A histidine on a β-strand, flanked by proline, alanine and isoleucine and lying beside a helix, marked the site studied on a universal stress protein family protein from Micromonospora peucetia. The binder was a 124-residue nanobody, numbered sequentially along its chain, as was the target. All structures were models, and every effect on binding came from computation rather than experiment.

Target sequence: MTVLLGYVPSALGEAALRAVVEQARFRDEPVLVVNTSRGDAYADPRFAQESDLARVVRELTAEGIPHAIRQLMRGRDAAEEITEIVEAEEISLVVIGSRHRR

Starting nanobody sequence: QVQLVESVGGLVQPGDSLRLSCAASGPTVFIFVMAWFRQVPGKEREFVSHISYDGSTNYADSVEGRFTISRDSAKRTVYLQMNTLAPEDTAAYYCAALGWGGLNPRDPSNFDSWGQGTLVTVSS

Predicted complex (target, then binder):
Amino acid sequence: MTVLLGYVPSALGEAALRAVVEQARFRDEPVLVVNTSRGDAYADPRFAQESDLARVVRELTAEGIPHAIRQLMRGRDAAEEITEIVEAEEISLVVIGSRHRR
Amino acid sequence: QVQLVESVGGLVQPGDSLRLSCAASGPTVFIFVMAWFRQVPGKEREFVSHISYDGSTNYADSVEGRFTISRDSAKRTVYLQMNTLAPEDTAAYYCAALGWGGLNPRDPSNFDSWGQGTLVTVSS
């Protein structure tokens, strides 16, 4: 079983990361970090830069939480990507920050 | 899954050097660790070296000072420079990739992608 974090590099995304750390430790479960973009990754502020991902990795590592990262540039909404993962994998909890409206 | 293709190994004399490469291809997933393991027939796979996404390296005691791992992240290729080879270095060498952080990269059971292996023989 895995806790899924829908991550964006924002204040809400960092709050979601903190919540995921608490839940993953409570559940004794690994974390799957998902970050998506609808298109041009460098123009989309929701797409995480390498430094953002390095910070997420450092925090999960420091907390002793096994983790993986999926960064997807398929032009799909984050909710669509997350739904597909939940259907295909054993996800116990989904934590996301703000959703993109549309 | 990431696909890993090792370079051709070889037959060398004691004291020689050999460089192996491993090219990663396939879907764009985050690779936390790329590593080399080796195996002598009838024995378990043995850790040789790894390089983490942040560039930090680690070596088995038996190869430290003789082997150097490096990576060209632009091409997703890892290299193993093997100097001062000895007969005990004779093995099948395997490239491996780890897509999870927070796991022990010396444990072969944690790796989710493997190359087919390449034979290195150091004559006795």

Each design made replacements in the binder and was compared with the reference, the best design up to that point.

The first design made G99->L in CDR3, where glycine grazed target H67 and A68. The replacement was expected to weaken binding. No reliable complex emerged, perhaps because leucine lacked room or restricted the loop's backbone.

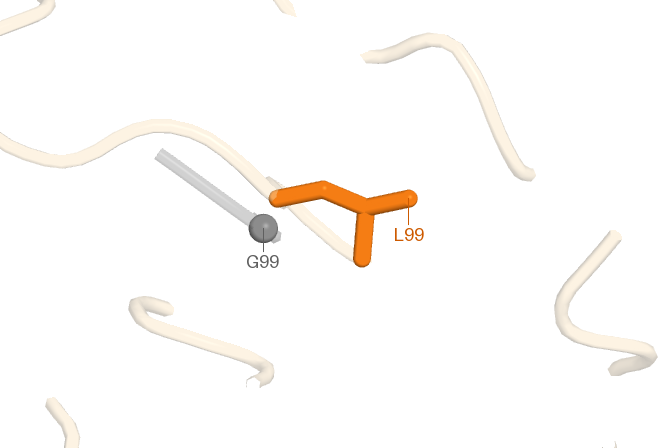
G99->L is shown with the old residue gray and the new one orange; target residues, blue in these close-ups, are too distant to be drawn here. The close-ups each come from a single predicted structure, whose polar contacts are dashed; the description keeps to bonds found in a majority of the models.

F32->W enlarged a CDR1 ring that rested against target V57, H67, A68 and I69. Relative to the reference, this made a poorer predicted binder. The nanobody could not be placed with confidence, suggesting that an indole was too bulky between helix and strand.

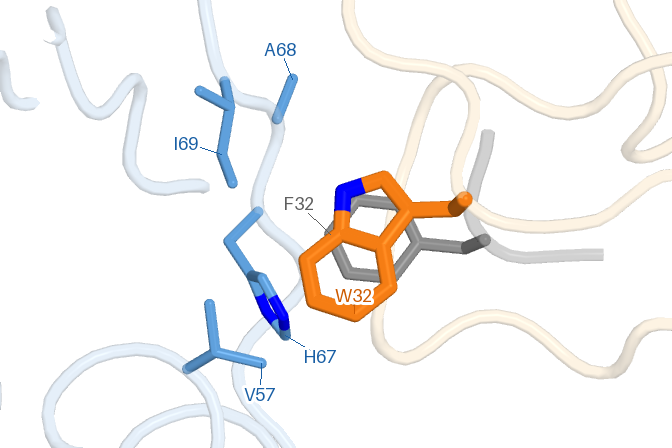
F32->W is shown with target V57, H67, A68 and I69.

Y53->N exchanged a CDR2 tyrosine that touched target V57. Predicted binding stayed about level, and the tyrosine was kept. Asparagine held no consistent contact and the binder repositioned, so the ring apparently contributed little at this stage.

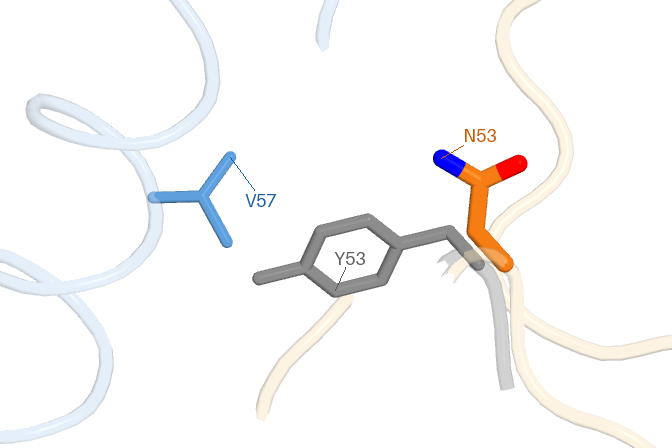
Y53->N is shown with target V57.

W100->A removed a CDR3 indole that lay across target P30, P66, H67 and A68. This was expected to weaken binding. The binding mode became uncertain, probably because a methyl group could not cover that broad, largely nonpolar surface.

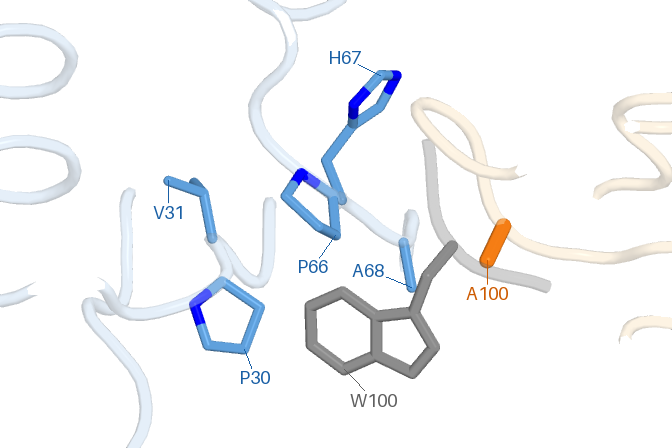
W100->A is shown with target P30, V31, P66, H67 and A68.

G101->Y altered the CDR3 residue whose backbone hydrogen-bonded to that of target H67. The design was a poorer binder than the reference in the prediction. No dependable arrangement was found; a large ring may have obstructed the close approach of the two backbones.

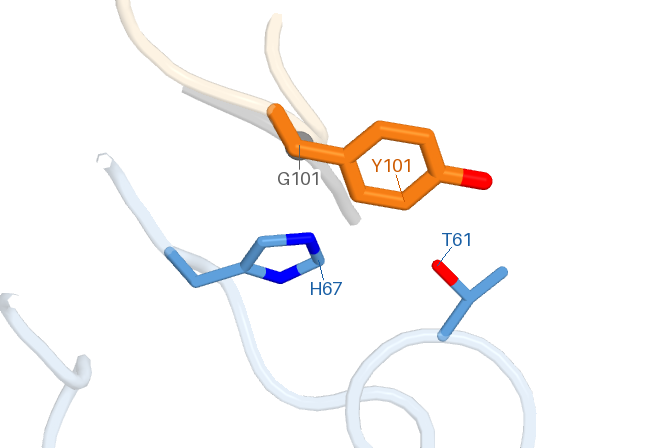
G101->Y is shown with target T61 and H67.

Y53->W + W100->E changed both the tyrosine on target V57 and the tryptophan on target P30, P66, H67 and A68. Computed binding went down. The complex was poorly defined, plausibly because a charge had replaced the CDR3 indole, although the two effects were not separated.

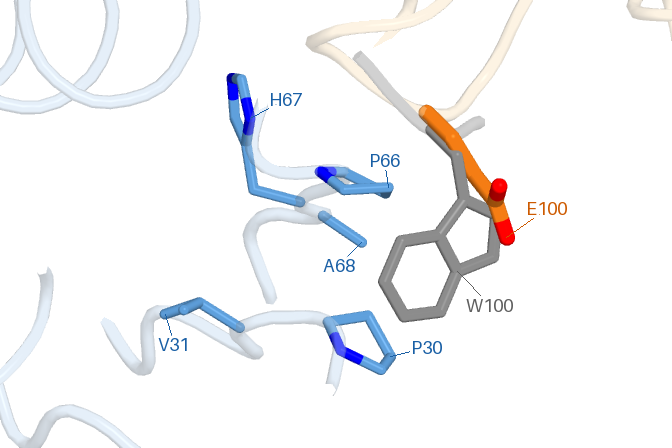
W100->E is shown with target P30, V31, P66, H67 and A68.

F32->P replaced the ring contacting target V57 and H67 through I69. Weaker binding was expected. The model gave no trustworthy placement; proline probably both shortened the side chain's reach and constrained CDR1.

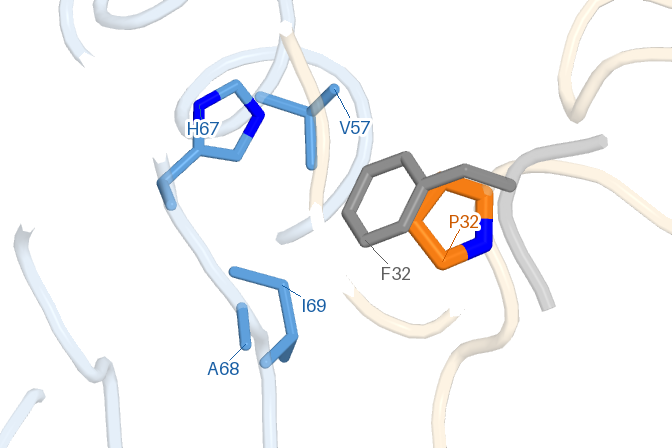
F32->P is shown with target V57, H67, A68 and I69.

F32->M + G101->N changed that same phenylalanine together with the glycine bonded to the backbone of target H67. The pair made a better predicted binder and became the reference. Methionine lay against target V57 and I69, while asparagine kept the backbone bond, leaned on target H67 and added hydrogen bonds to target T61 and H67. The binder resettled, bringing its F30 onto target L53 and its W100 onto target V31. A flexible nonpolar chain and a small amide plausibly suited their respective surfaces, but neither could be credited alone.

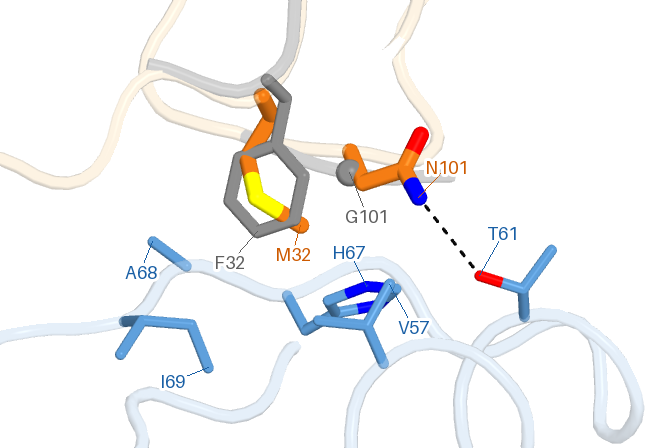
F32->M + G101->N is shown with target V57, T61, H67, A68 and I69.

L98->N altered a CDR3 residue with no persistent target contact. Predicted binding rose, and the replacement was carried forward. Asparagine also stayed clear of the target, but the binder moved so that its Y53 reached target L53 and its D54 met target V57 and R58. The benefit therefore seemed indirect, perhaps arising through loop shape.

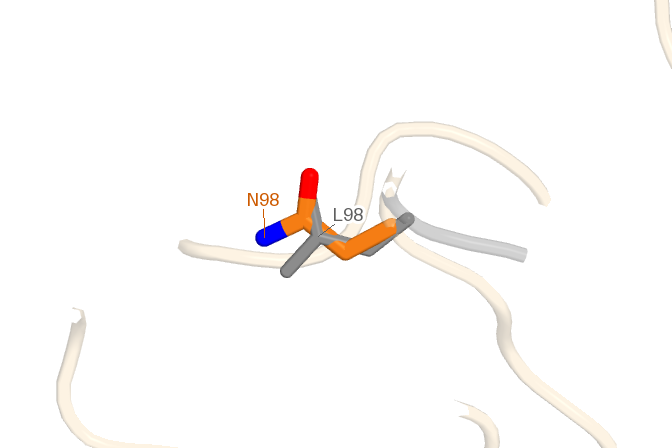
L98->N is shown with no target residue near enough to draw.

Y53->D replaced a ring that now covered target L53, A54, V57 and I69. It was expected to weaken binding. Aspartate only brushed target V57, binder M32 lost target I69, and binder D54 lost target V57 and R58. Unlike the earlier asparagine, it removed a well-engaged ring, and its charge probably suited this nonpolar patch poorly.

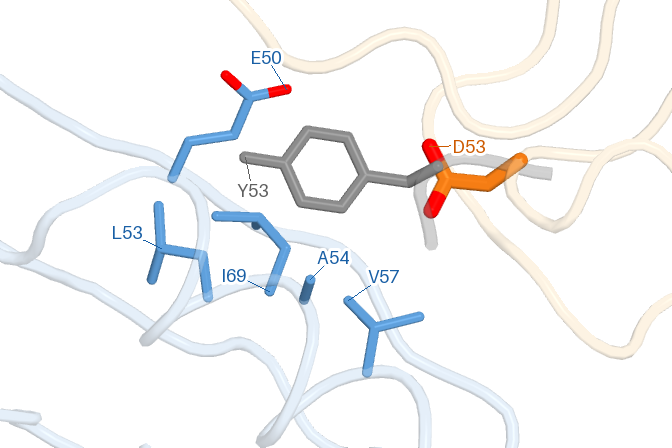
Y53->D is shown with target E50, L53, A54, V57 and I69.

L103->Y changed the CDR3 leucine resting on target P66. The design was a better modelled binder than the reference and took its place. Tyrosine had the same partner, so the contacts did not explain the gain, though aromatic faces often sit well against proline.

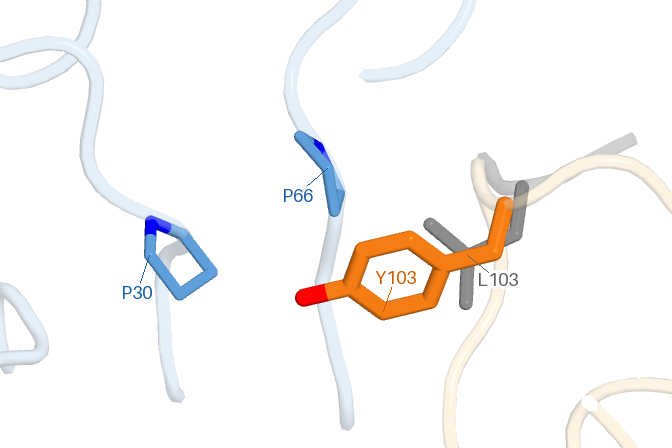
L103->Y is shown with target P30 and P66.

M32->I introduced branching where methionine touched target V57 and I69. Predicted binding fell. Isoleucine retained only target V57, suggesting that the longer, more pliable chain was needed to reach the strand.

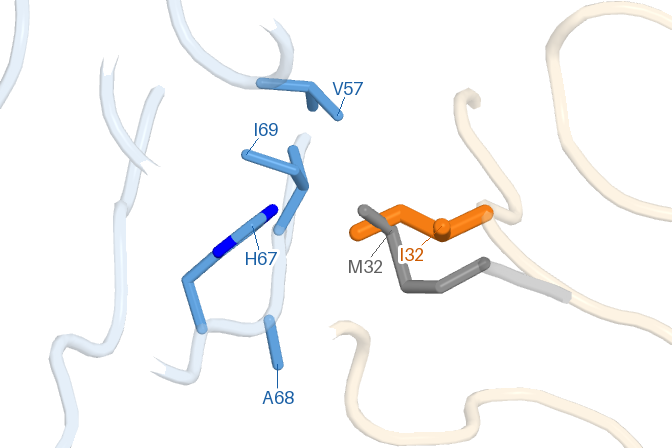
M32->I is shown with target V57, H67, A68 and I69.

Y53->F removed the hydroxyl from the ring lying on target L53, A54 and V57. This was expected to leave binding about as it was, and the reference stood. Phenylalanine preserved those contacts, implying that the ring mattered more than the hydroxyl.

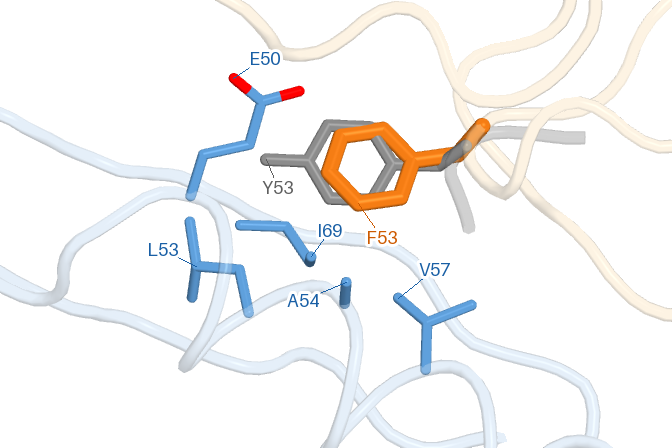
Y53->F is shown with target E50, L53, A54, V57 and I69.

F30->T shrank a CDR1 side chain that touched target L53, I69 and Q71. It made a better predicted binder and was adopted as the reference. Threonine kept only target I69, and binder M32 lost target V57. The thinner contacts did not account for the improvement; relief of crowding was one possibility.

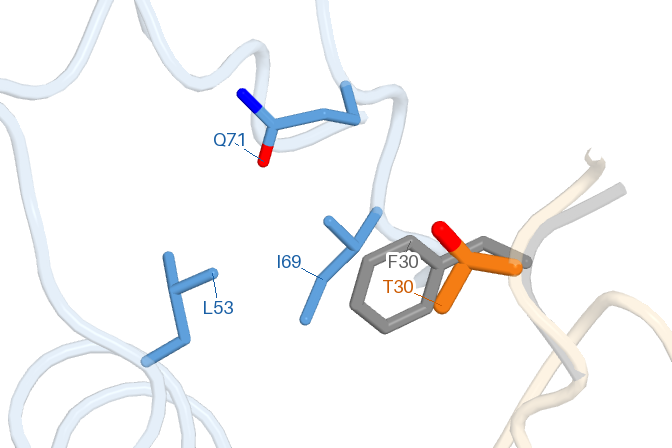
F30->T is shown with target L53, I69 and Q71.

G102->D added a carboxylate where a CDR3 glycine skimmed target P66. Computed binding declined. Aspartate likewise only skimmed the proline, while binder M32 regained target V57 and binder Y103 reached target G64. These contacts left the decline unexplained, but the loop may have needed glycine's flexibility.

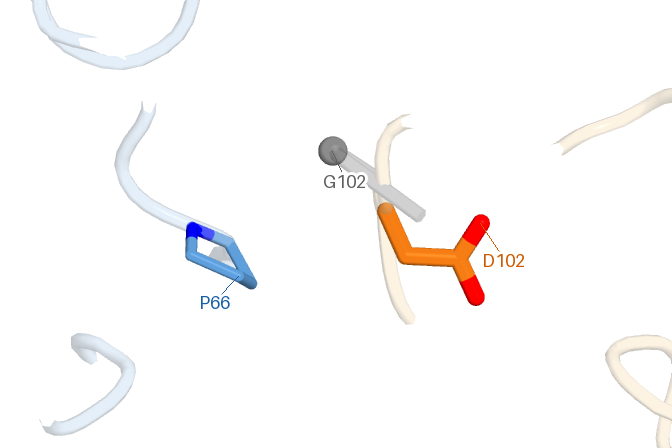
G102->D is shown with target P66.

D54->G removed the CDR2 side chain lying against target V57 and R58. Binding was expected to weaken. Glycine made no lasting contact, and the return of binder M32 to target V57 apparently did not compensate for the lost hold on the helix.

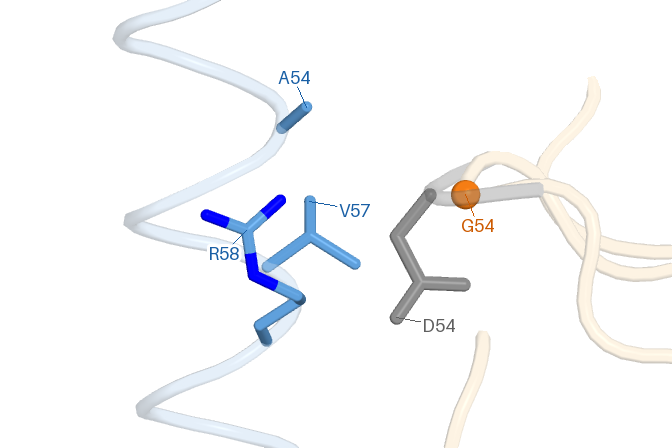
D54->G is shown with target A54, V57 and R58.

Y53->S + Y103->D replaced two tyrosines, one on target L53, A54, V57 and I69, the other on target P66. Relative to the reference, the result was a far poorer predicted binder. No credible complex remained, probably because nonpolar cover was stripped from two parts of the site at once, though each share was unknown.

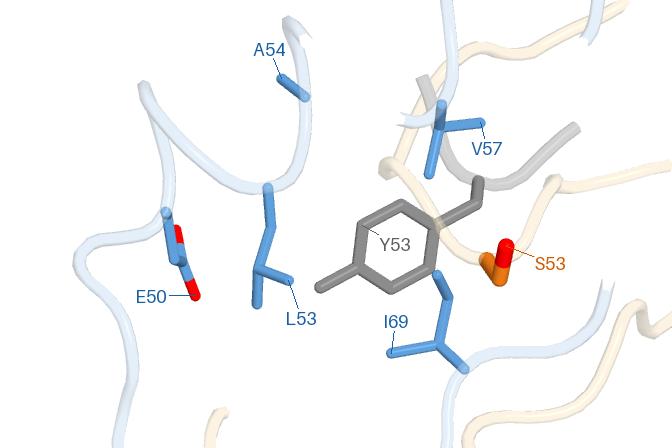
Y53->S is shown with target E50, L53, A54, V57 and I69.

Y103->K put lysine in place of the ring on target P66. Predicted binding dropped. Lysine formed no stable contact, consistent with a mobile, charged chain covering proline less well than leucine or tyrosine.

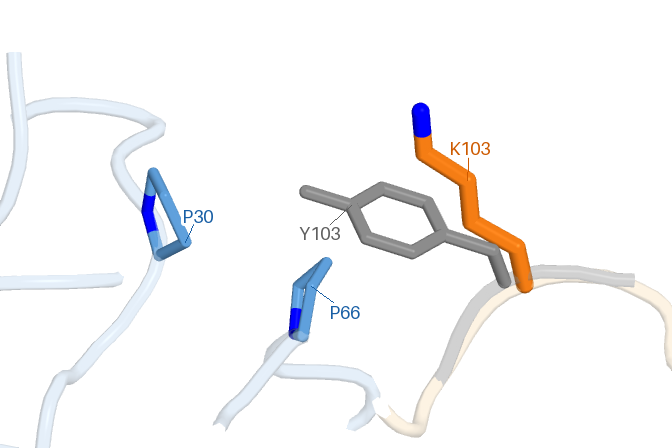
Y103->K is shown with target P30 and P66.

D54->T exchanged the aspartate against target V57 and R58 for a neutral residue. Binding was expected to remain about the same, and aspartate was retained. Threonine kept both contacts and added target A54, while binder M32 gained target V57 and lost target A68. Taken with the glycine result, this suggested that having a side chain here mattered more than its charge.

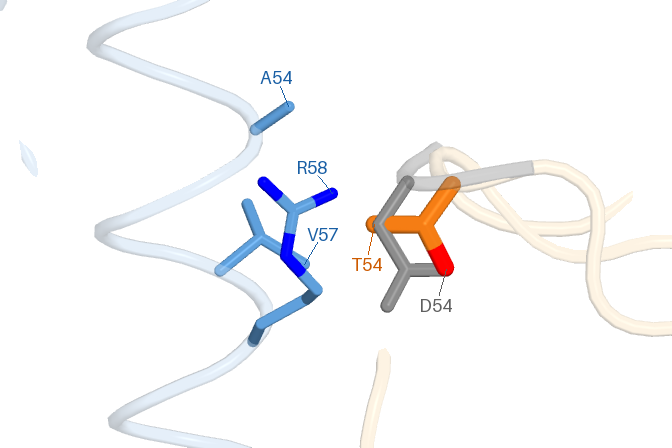
D54->T is shown with target A54, V57 and R58.

The best design overall carried F30->T + F32->M + L98->N + G101->N + L103->Y. It was predicted to bind far better than the starting nanobody, with a confidently modelled interface that also included a salt bridge from binder framework K75 to target E50.

Final nanobody sequence: QVQLVESVGGLVQPGDSLRLSCAASGPTVTIMVMAWFRQVPGKEREFVSHISYDGSTNYADSVEGRFTISRDSAKRTVYLQMNTLAPEDTAAYYCAANGWNGYNPRDPSNFDSWGQGTLVTVSS

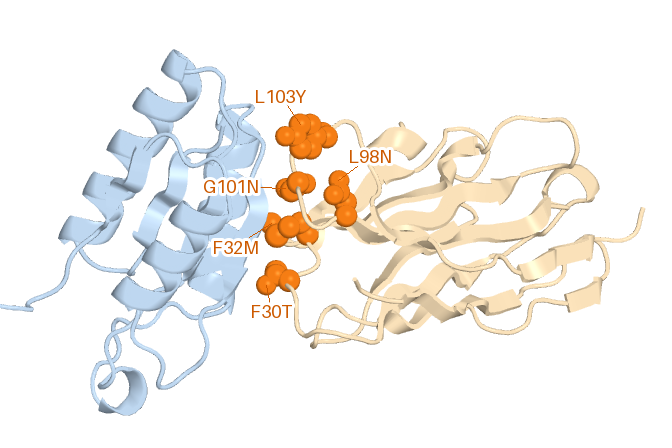
The final complex is shown with the target pale blue, the binder pale orange and the side chains that differ from the start as orange spheres.

Along the target's strand, the predictions favored binder W100 over target P30, V31, H67 and A68, and an aromatic ring at binder position 103 on target P66. They also favored binder N101, hydrogen-bonded to target T61 and H67, together with flexible M32 on target A68 and I69, although these two were introduced only as a pair. On the target's helix, they favored tyrosine or phenylalanine at binder position 53 over target L53, A54 and V57, and a small side chain, aspartate or threonine, at binder position 54 against target V57 and R58. Threonine was preferred at binder position 30, beside target I69, and asparagine at the noncontacting position 98. In the binder, the predictions argued against replacing the glycines at 99 and 102, a large ring at 101, tryptophan, proline or isoleucine at 32, trimming the side chains at 54 or 100, and placing charge at 53 or 103.